The starting design was an 81-residue helical minibinder that lay with its second and third helices against a surface formed mainly by strands of the glycine cleavage system H protein from Bifidobacteriaceae. All structures described here were predicted, and every outcome was inferred from them, not measured.

Target sequence: MDSNEIGFDTGSATDGGVDPFGSPSADSGARAGRTGIRTGKSGNTADSIDMPEELSYSEDHVWVDTSVSPAVLGITAYAADKMGSLVYIDFPAEGDHVRAGDEALEVESAKAISPVPVPVDGTVRYINNAADEDPEIVNNDPYGEGWLIKIELDDDEPELLDSEQYAKIVKKQ

Starting binder sequence: SSRLLQEELEKAREEVLRELGKERSEEDIKKAMKPLKKKIVKRLREFFAERGIELSDEDYYEIFKTINKAKREAVARFKAQ

Co-folded model of the target and the binder:
Amino acid sequence: MDSNEIGFDTGSATDGGVDPFGSPSADSGARAGRTGIRTGKSGNTADSIDMPEELSYSEDHVWVDTSVSPAVLGITAYAADKMGSLVYIDFPAEGDHVRAGDEALEVESAKAISPVPVPVDGTVRYINNAADEDPEIVNNDPYGEGWLIKIELDDDEPELLDSEQYAKIVKKQ
Amino acid sequence: SSRLLQEELEKAREEVLRELGKERSEEDIKKAMKPLKKKIVKRLREFFAERGIELSDEDYYEIFKTINKAKREAVARFKAQ
């Protein structure tokens, strides 16, 4: 009885990328500029609780609440679902400075190890100790109690996706 | 029940410390850690699978905890120099 829906447990010699999100780690942030816009009518999740309209997003399934300072960052409900029940989160240290694209965190489950590329430049001010003690909080409440870190942003206008743009990324998966 | 896992975890800890101890900067430790973690976890899964043992979530927690703590120990040793 083998719960092997995630990349690590394939045990294959072709496991150069055990990323459960369907994209190689080499995806550039310029992906949205190519023709990634699709006319998915019911796919606009602005009305869905899975992709809150007030948050910003990255192509790597990271949400950011830039309406507060320090900004709050976590993984999306989509990402948490793809990982299955998280068993460990490898946090950065508080005080660490990060740059957009840095894989500053990892989320880890029985079947997958996934980096979490931060999509912003800033200083890590807080890690979520509750998620450190009980990573399944991220699965259960990814946009509320399941936040990962709080970051003091260097740039007051980071380049991020809105919920509609992110919904198109998810639908192409 | 977990005696075999404990033996393999100690080997994994020693491997992490040895491999990261070769690096000359904190940035190089970070770059080396990602492929090293994937390699060790894959090897452990295969090792137990060959013996008919499916690792549980608690086993994976112990594996990740061991590997990530060894990384932090390697960084601390580097900074103490």

On the binder's second helix, K37 formed salt bridges with target D90, E106 and E108 and, together with V41, rested on target I113. Binder K34 reached target E103 and P115, while binder R45 lay against target F8. Along the third helix, D57, Y61, F64 and K65 gathered around target V87 and Y88, and binder Y60 met the target loop residue A110. Further along that helix, N68, K71 and R72 converged on target D90. Each variant was compared with the incumbent, the best design up to that point. Residues below belong to the binder unless assigned to the target.

The first variant carried K38I, at a second-helix lysine that only grazed target G16, G17, V18 and I113. It ranked better than the starting design and became the incumbent. The isoleucine made no more than marginal contact with target I113, so new packing did not account for the gain. Removing a long, charged side chain that had no acidic partner at the edge of the interface may have been what mattered.

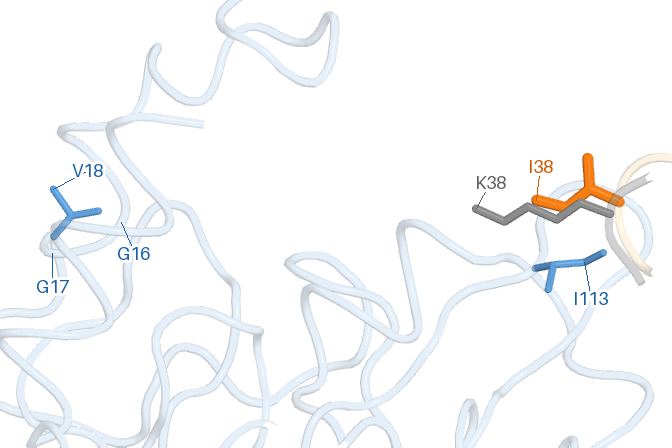
K38I with target G16, G17, V18 and I113; in the close-ups the old side chain is gray, the new one orange and target residues blue. Here and below, any dashes link polar atoms that lie close in one sampled model; the text counts only contacts that most of the models share.

K37Y replaced the neighbouring lysine, which in the incumbent paired with target E106 and E108 and lay against target I113. Predicted binding was far weaker, and the variant could not be placed on the target with confidence. Lysine probably suited this site because its flexible hydrocarbon stem could rest on the isoleucine while delivering a compact positive charge to the glutamates. Tyrosine offered neither that flexibility nor the charge.

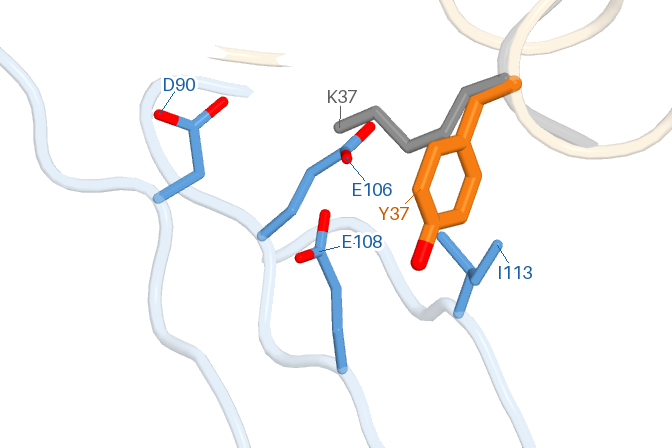
K37Y, shown with target D90, E106, E108 and I113.

On the third helix, F64K substituted a phenylalanine nestled among target V87, Y88, E108 and I113. This variant ranked far lower and yielded no reliable binding arrangement. Although a lysine might in principle have paired with the target glutamate, most of the surrounding side chains were nonpolar. The likely cost was the loss of a broad hydrophobic ring, combined with the need to strip water from a charged group.

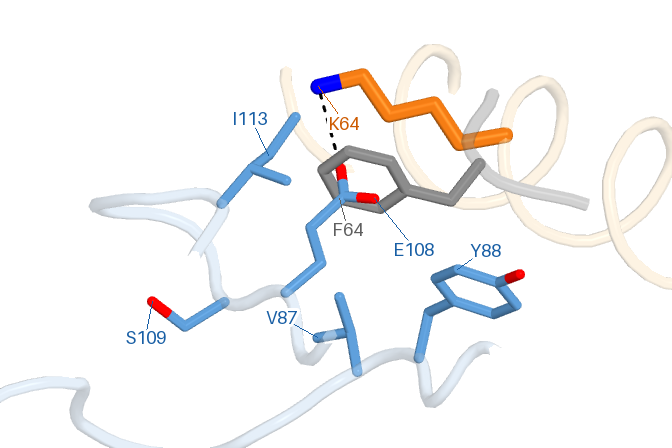
F64K among target V87, Y88, E108, S109 and I113.

K37R exchanged one basic residue for another at the lysine that bridged target E106 and E108 and leaned on target I113. The result ranked far worse than the incumbent, and its position on the target was uncertain. Positive charge alone was evidently insufficient. Arginine is longer and ends in a wide, flat guanidinium group, which may not have fitted where the small ammonium group of lysine sat between the carboxylates.

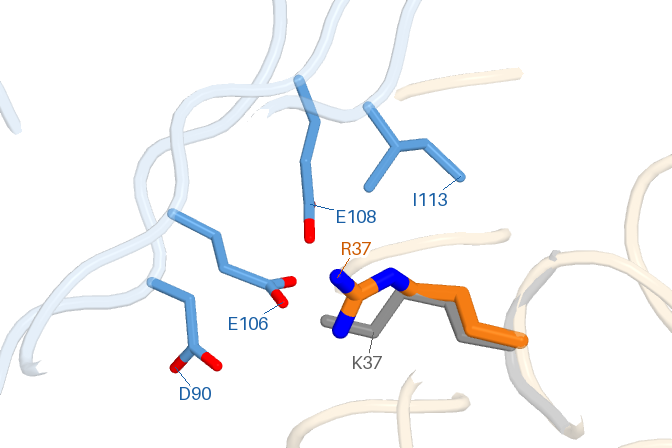
K37R beside target D90, E106, E108 and I113.

In Y60M, methionine took the place of the third-helix tyrosine that rested against target A110. The variant ranked lower, and tyrosine was retained. Methionine still met the same alanine, but the binder shifted, bringing I38 against target G17. That added contact did not compensate, perhaps because a flat, rigid ring held the binder against the target loop more securely than a flexible chain could.

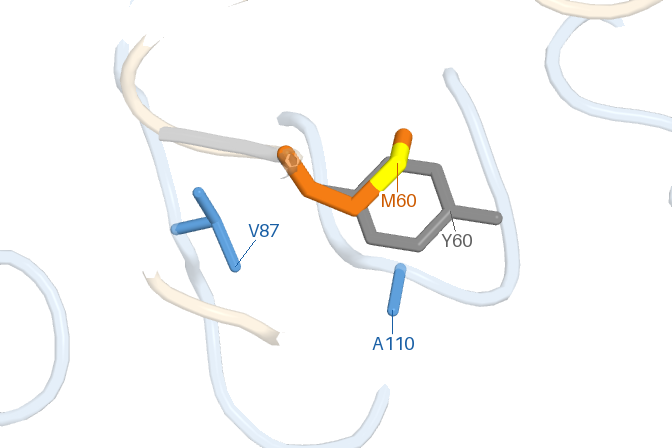
Y60M near target V87 and A110.

R45K altered a second-helix arginine that, in the incumbent, donated a hydrogen bond to the backbone of target A110. Predicted binding was essentially unchanged, and the substitution was not carried forward. The lysine merely brushed the alanine and did not reproduce the hydrogen bond. That bond therefore seemed to contribute little, as is common when water can readily replace a polar partner.

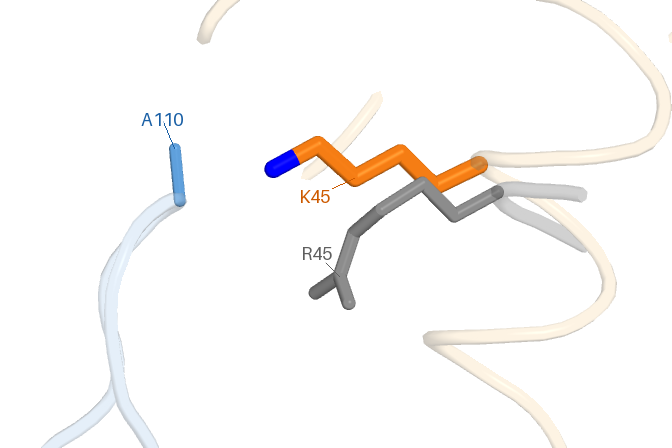
R45K next to target A110.

R72A truncated a third-helix arginine that formed a salt bridge with target D90. The variant ranked level with the incumbent, which stayed in place. Alanine had no persistent contact with the target, so the bridge was lost at no apparent cost. One plausible explanation was redundancy, since the adjacent K71 could pair with the same aspartate.

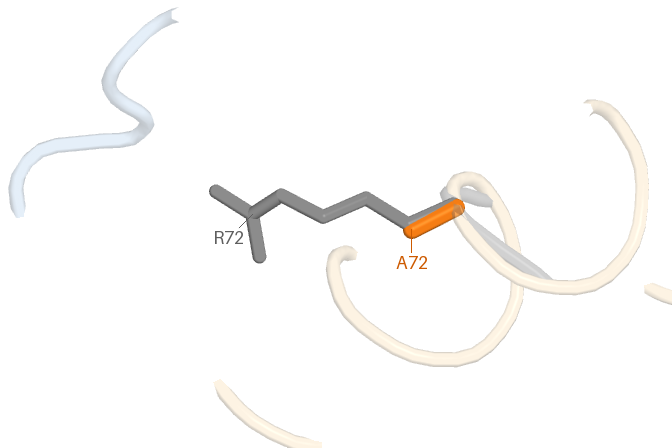
R72A, with no target residue near enough to be drawn.

V41K introduced a lysine one helical turn from K37, at a valine that now touched target I113 only lightly. It ranked far worse, and no dependable complex emerged. The loss of so slight a contact was unlikely to explain so large an effect. More probably the lysine was itself the problem, bringing a charge close to a hydrophobic target residue on which both K37 and F64 rested.

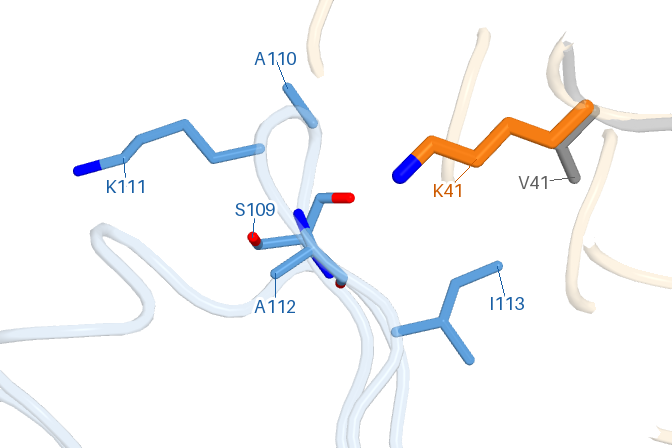
V41K alongside target S109, A110, K111, A112 and I113.

F64E placed an acidic residue where the phenylalanine ring met target V87, Y88, E108 and I113. Predicted binding became much weaker, with the binder's placement left unresolved. Repulsion from target E108 may have contributed. However, both signs of charge had now fared badly here, which pointed to the loss of nonpolar packing as the shared cause.

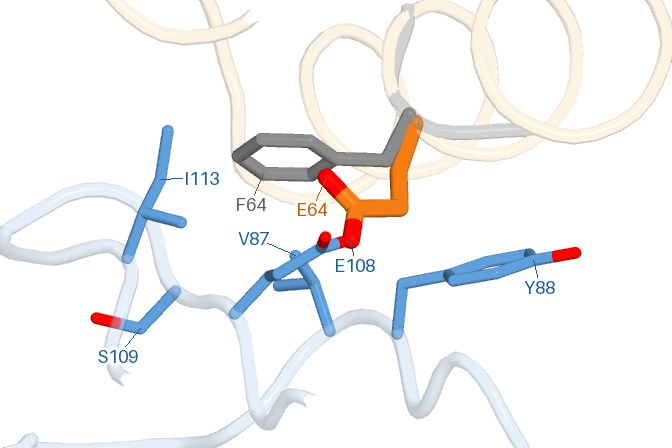
F64E, shown with target V87, Y88, E108, S109 and I113.

Y60K returned to the tyrosine lying against target A110. This variant ranked far below the incumbent and had no well-defined position on the target. Methionine had at least preserved the contact with the alanine, at a smaller penalty. Taken together, the two substitutions suggested that this loop preferred an uncharged packing surface, and that the aromatic ring supplied it best of the residues tried.

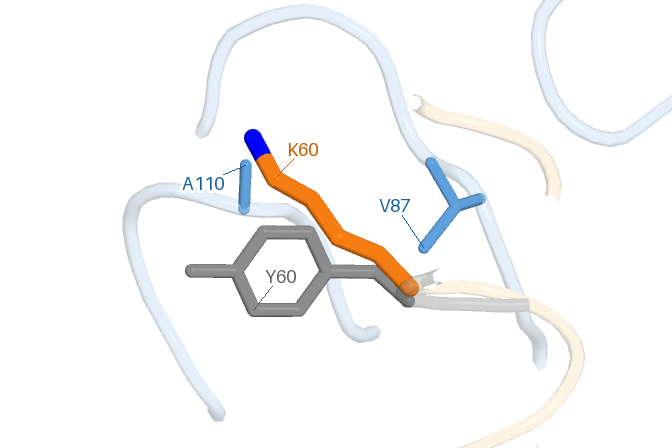
Y60K beside target V87 and A110.

I67L exchanged isomeric side chains at a third-helix position that had no lasting contact with the target. Predicted binding was stronger, and the variant, now carrying K38I and I67L, took over as the incumbent. Leucine made no lasting contact either, so the interface offered no direct explanation. It generally favors helices more than the β-branched isoleucine does, and it may have steadied the segment bearing F64 and N68 or improved packing within the binder.

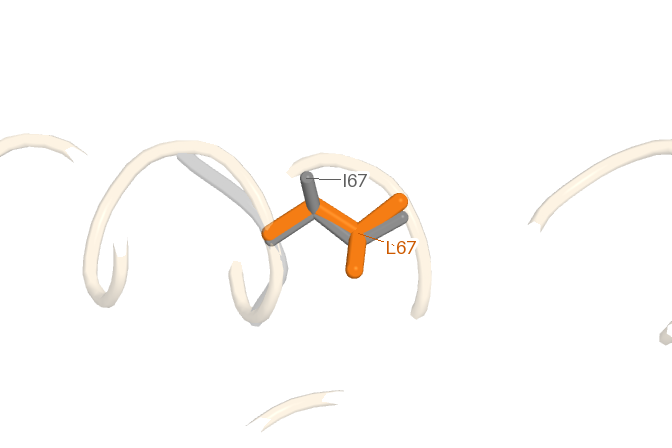
I67L, with no target residue close enough to appear.

I38T revisited the isoleucine introduced earlier, which by this stage only skimmed target G16. The ranking was about the same, and isoleucine was kept. The binder changed position, leaving threonine in glancing contact with target S12 and I113. That a smaller, polar residue did about as well supported the inference that K38I had helped by removing lysine more than by adding hydrophobic surface.

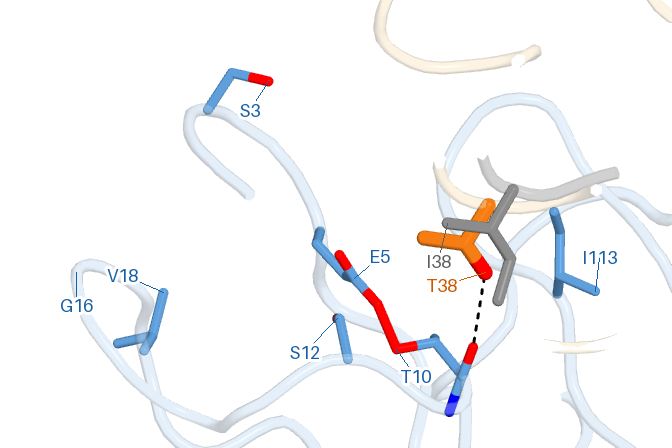
I38T with target S3, E5, T10, S12, G16, V18 and I113.

N68M replaced a third-helix asparagine that lay against target Y88 and D90 and was hydrogen-bonded to target E108. The variant ranked far lower, and its predicted complex was too uncertain to interpret. A methionine side chain cannot donate that hydrogen bond, and it would have put a longer, nonpolar group beside the target's carboxylates. A short, polar amide appeared much better matched to this acidic spot.

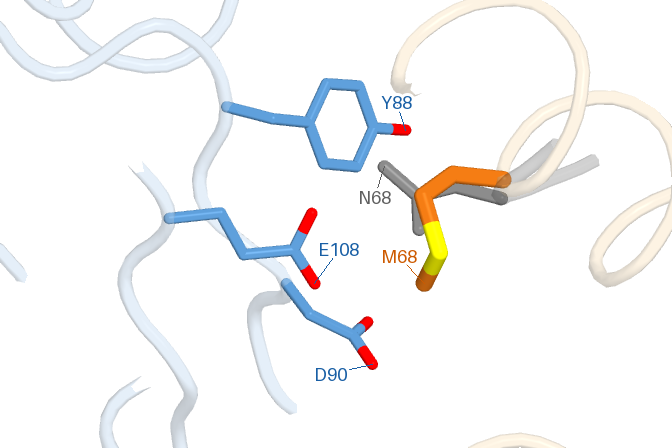
N68M among target Y88, D90 and E108.

F64H put a smaller aromatic ring in place of the phenylalanine, which in this incumbent contacted target Y88, E108, S109 and I113. Predicted binding was far weaker, and no trustworthy placement was obtained. Aromatic character was thus not enough. The imidazole probably covered less of the hydrophobic patch while introducing nitrogen atoms that needed hydrogen-bonding partners.

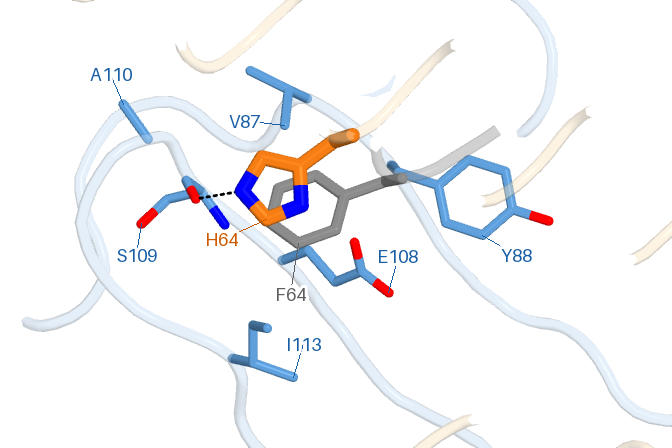
F64H with target V87, Y88, E108, S109, A110 and I113.

F64Y added a single hydroxyl to the same ring, again amid target Y88, E108, S109 and I113. It too ranked far worse. The tyrosine did settle against target V87, Y88, E108 and I113 and formed a hydrogen bond to the backbone of target S109, but the binder moved in the process. These contacts alone did not explain the penalty. Accommodating the hydroxyl may have pushed the rest of the interface out of its preferred alignment, at a cost the new bond could not repay.

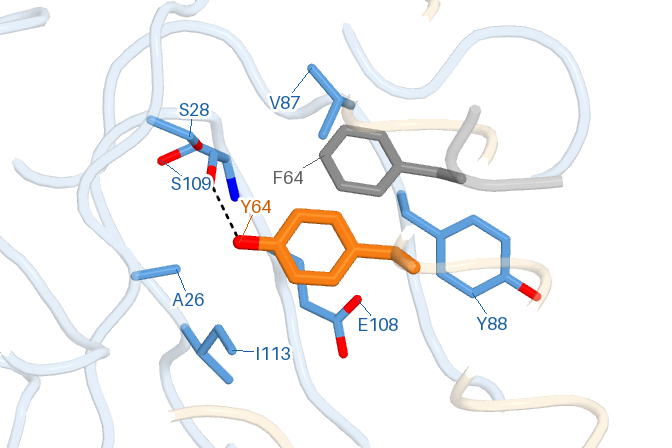
F64Y, shown with target A26, S28, V87, Y88, E108, S109 and I113.

V41F enlarged the second-helix valine that sat just within reach of target I113. The variant ranked worse and was set aside. Phenylalanine made fuller contact with that isoleucine, accompanied by a shift of the binder. The penalty was smaller than that of V41K, suggesting that nonpolar bulk was easier to accept here than charge, although in this background the ring may have been too large to fit without disturbing its neighbours.

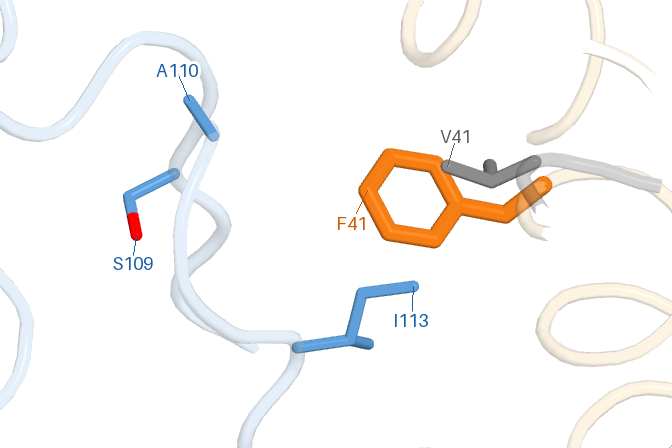
V41F near target S109, A110 and I113.

K34L changed a second-helix lysine that formed a salt bridge with target E103 and, in this incumbent, touched target N4. The variant ranked higher and became the incumbent, adding K34L to K38I and I67L. The binder repositioned, with leucine resting on target P115. A hydrophobic contact with the proline ring may have been worth more than a salt bridge competing with water, although its effect could not be separated from that of the accompanying movement.

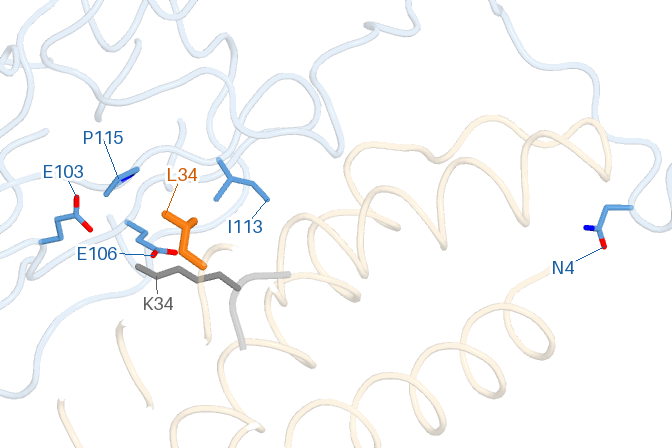
K34L with target N4, E103, E106, I113 and P115.

V41F was then made in the background containing L34, where the valine still had only a faint contact with target I113. This time the ranking hardly moved, and valine remained. In a shifted complex, phenylalanine lay against target V18, A110 and I113. Elsewhere, I38 gained contact with target I113 and F64 with target V87, whereas D57 lost its contact with that valine. The broader packing brought no net predicted benefit, but the contrast with the earlier V41F variant suggested that K34L had made the ring easier to accommodate.

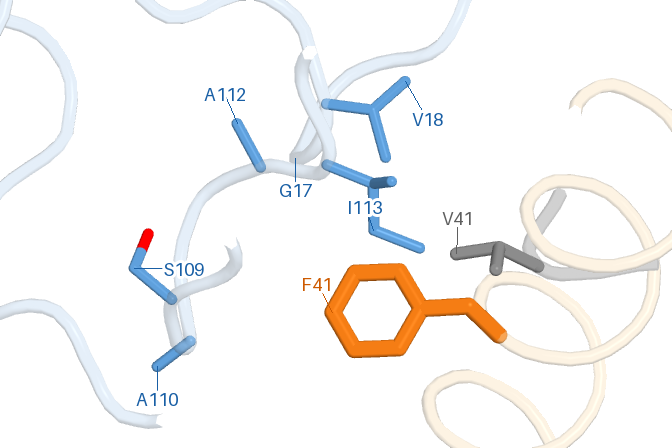
V41F with target G17, V18, S109, A110, A112 and I113.

The best design overall combined K34L, K38I and I67L. It ranked far better than the starting design, and its interface was predicted with confidence.

Final binder sequence: SSRLLQEELEKAREEVLRELGKERSEEDIKKAMLPLKIKIVKRLREFFAERGIELSDEDYYEIFKTLNKAKREAVARFKAQ

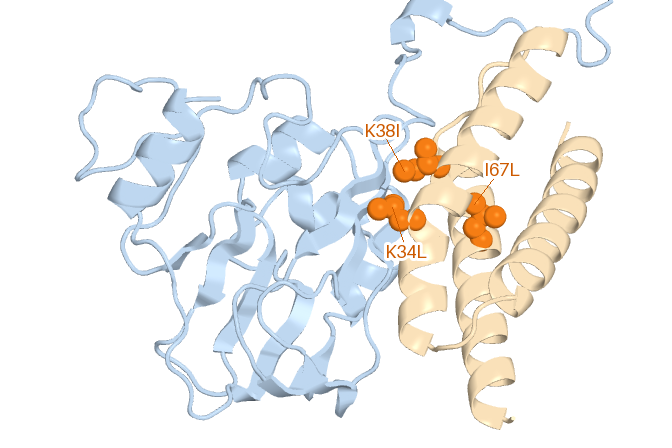
The whole final complex, with the target in pale blue, the binder in pale orange and side chains that differ from the start as orange spheres.

Against this target, the predictions favored a closely fitted nonpolar centre bordered by specific polar contacts. Position 64 called for phenylalanine, set against target Y88 and I113, and even histidine and tyrosine were poor substitutes. The acidic patch beside it was best met by lysine at 37, pairing with target E106 and E108, and by asparagine at 68, hydrogen-bonded to target E108. Tyrosine was preferred at 60 against target A110, and leucine at 34 against target P115. D57, Y61 and K65 completed the packing around target V87 and Y88, and K71 paired with target D90, but none of these was varied. The effect of D57 lying near the like-charged target E136 also went untested.

Around this centre, the predictions favored an uncharged residue at 38 and leucine at 67, and were indifferent to the loss of the hydrogen bond at 45 or the salt bridge at 72. Valine sufficed at 41, where phenylalanine was neutral at best. The changes to avoid were charge at 64, lysine at 41 or 60, and replacement of K37, F64 or N68, for which no tested alternative came close.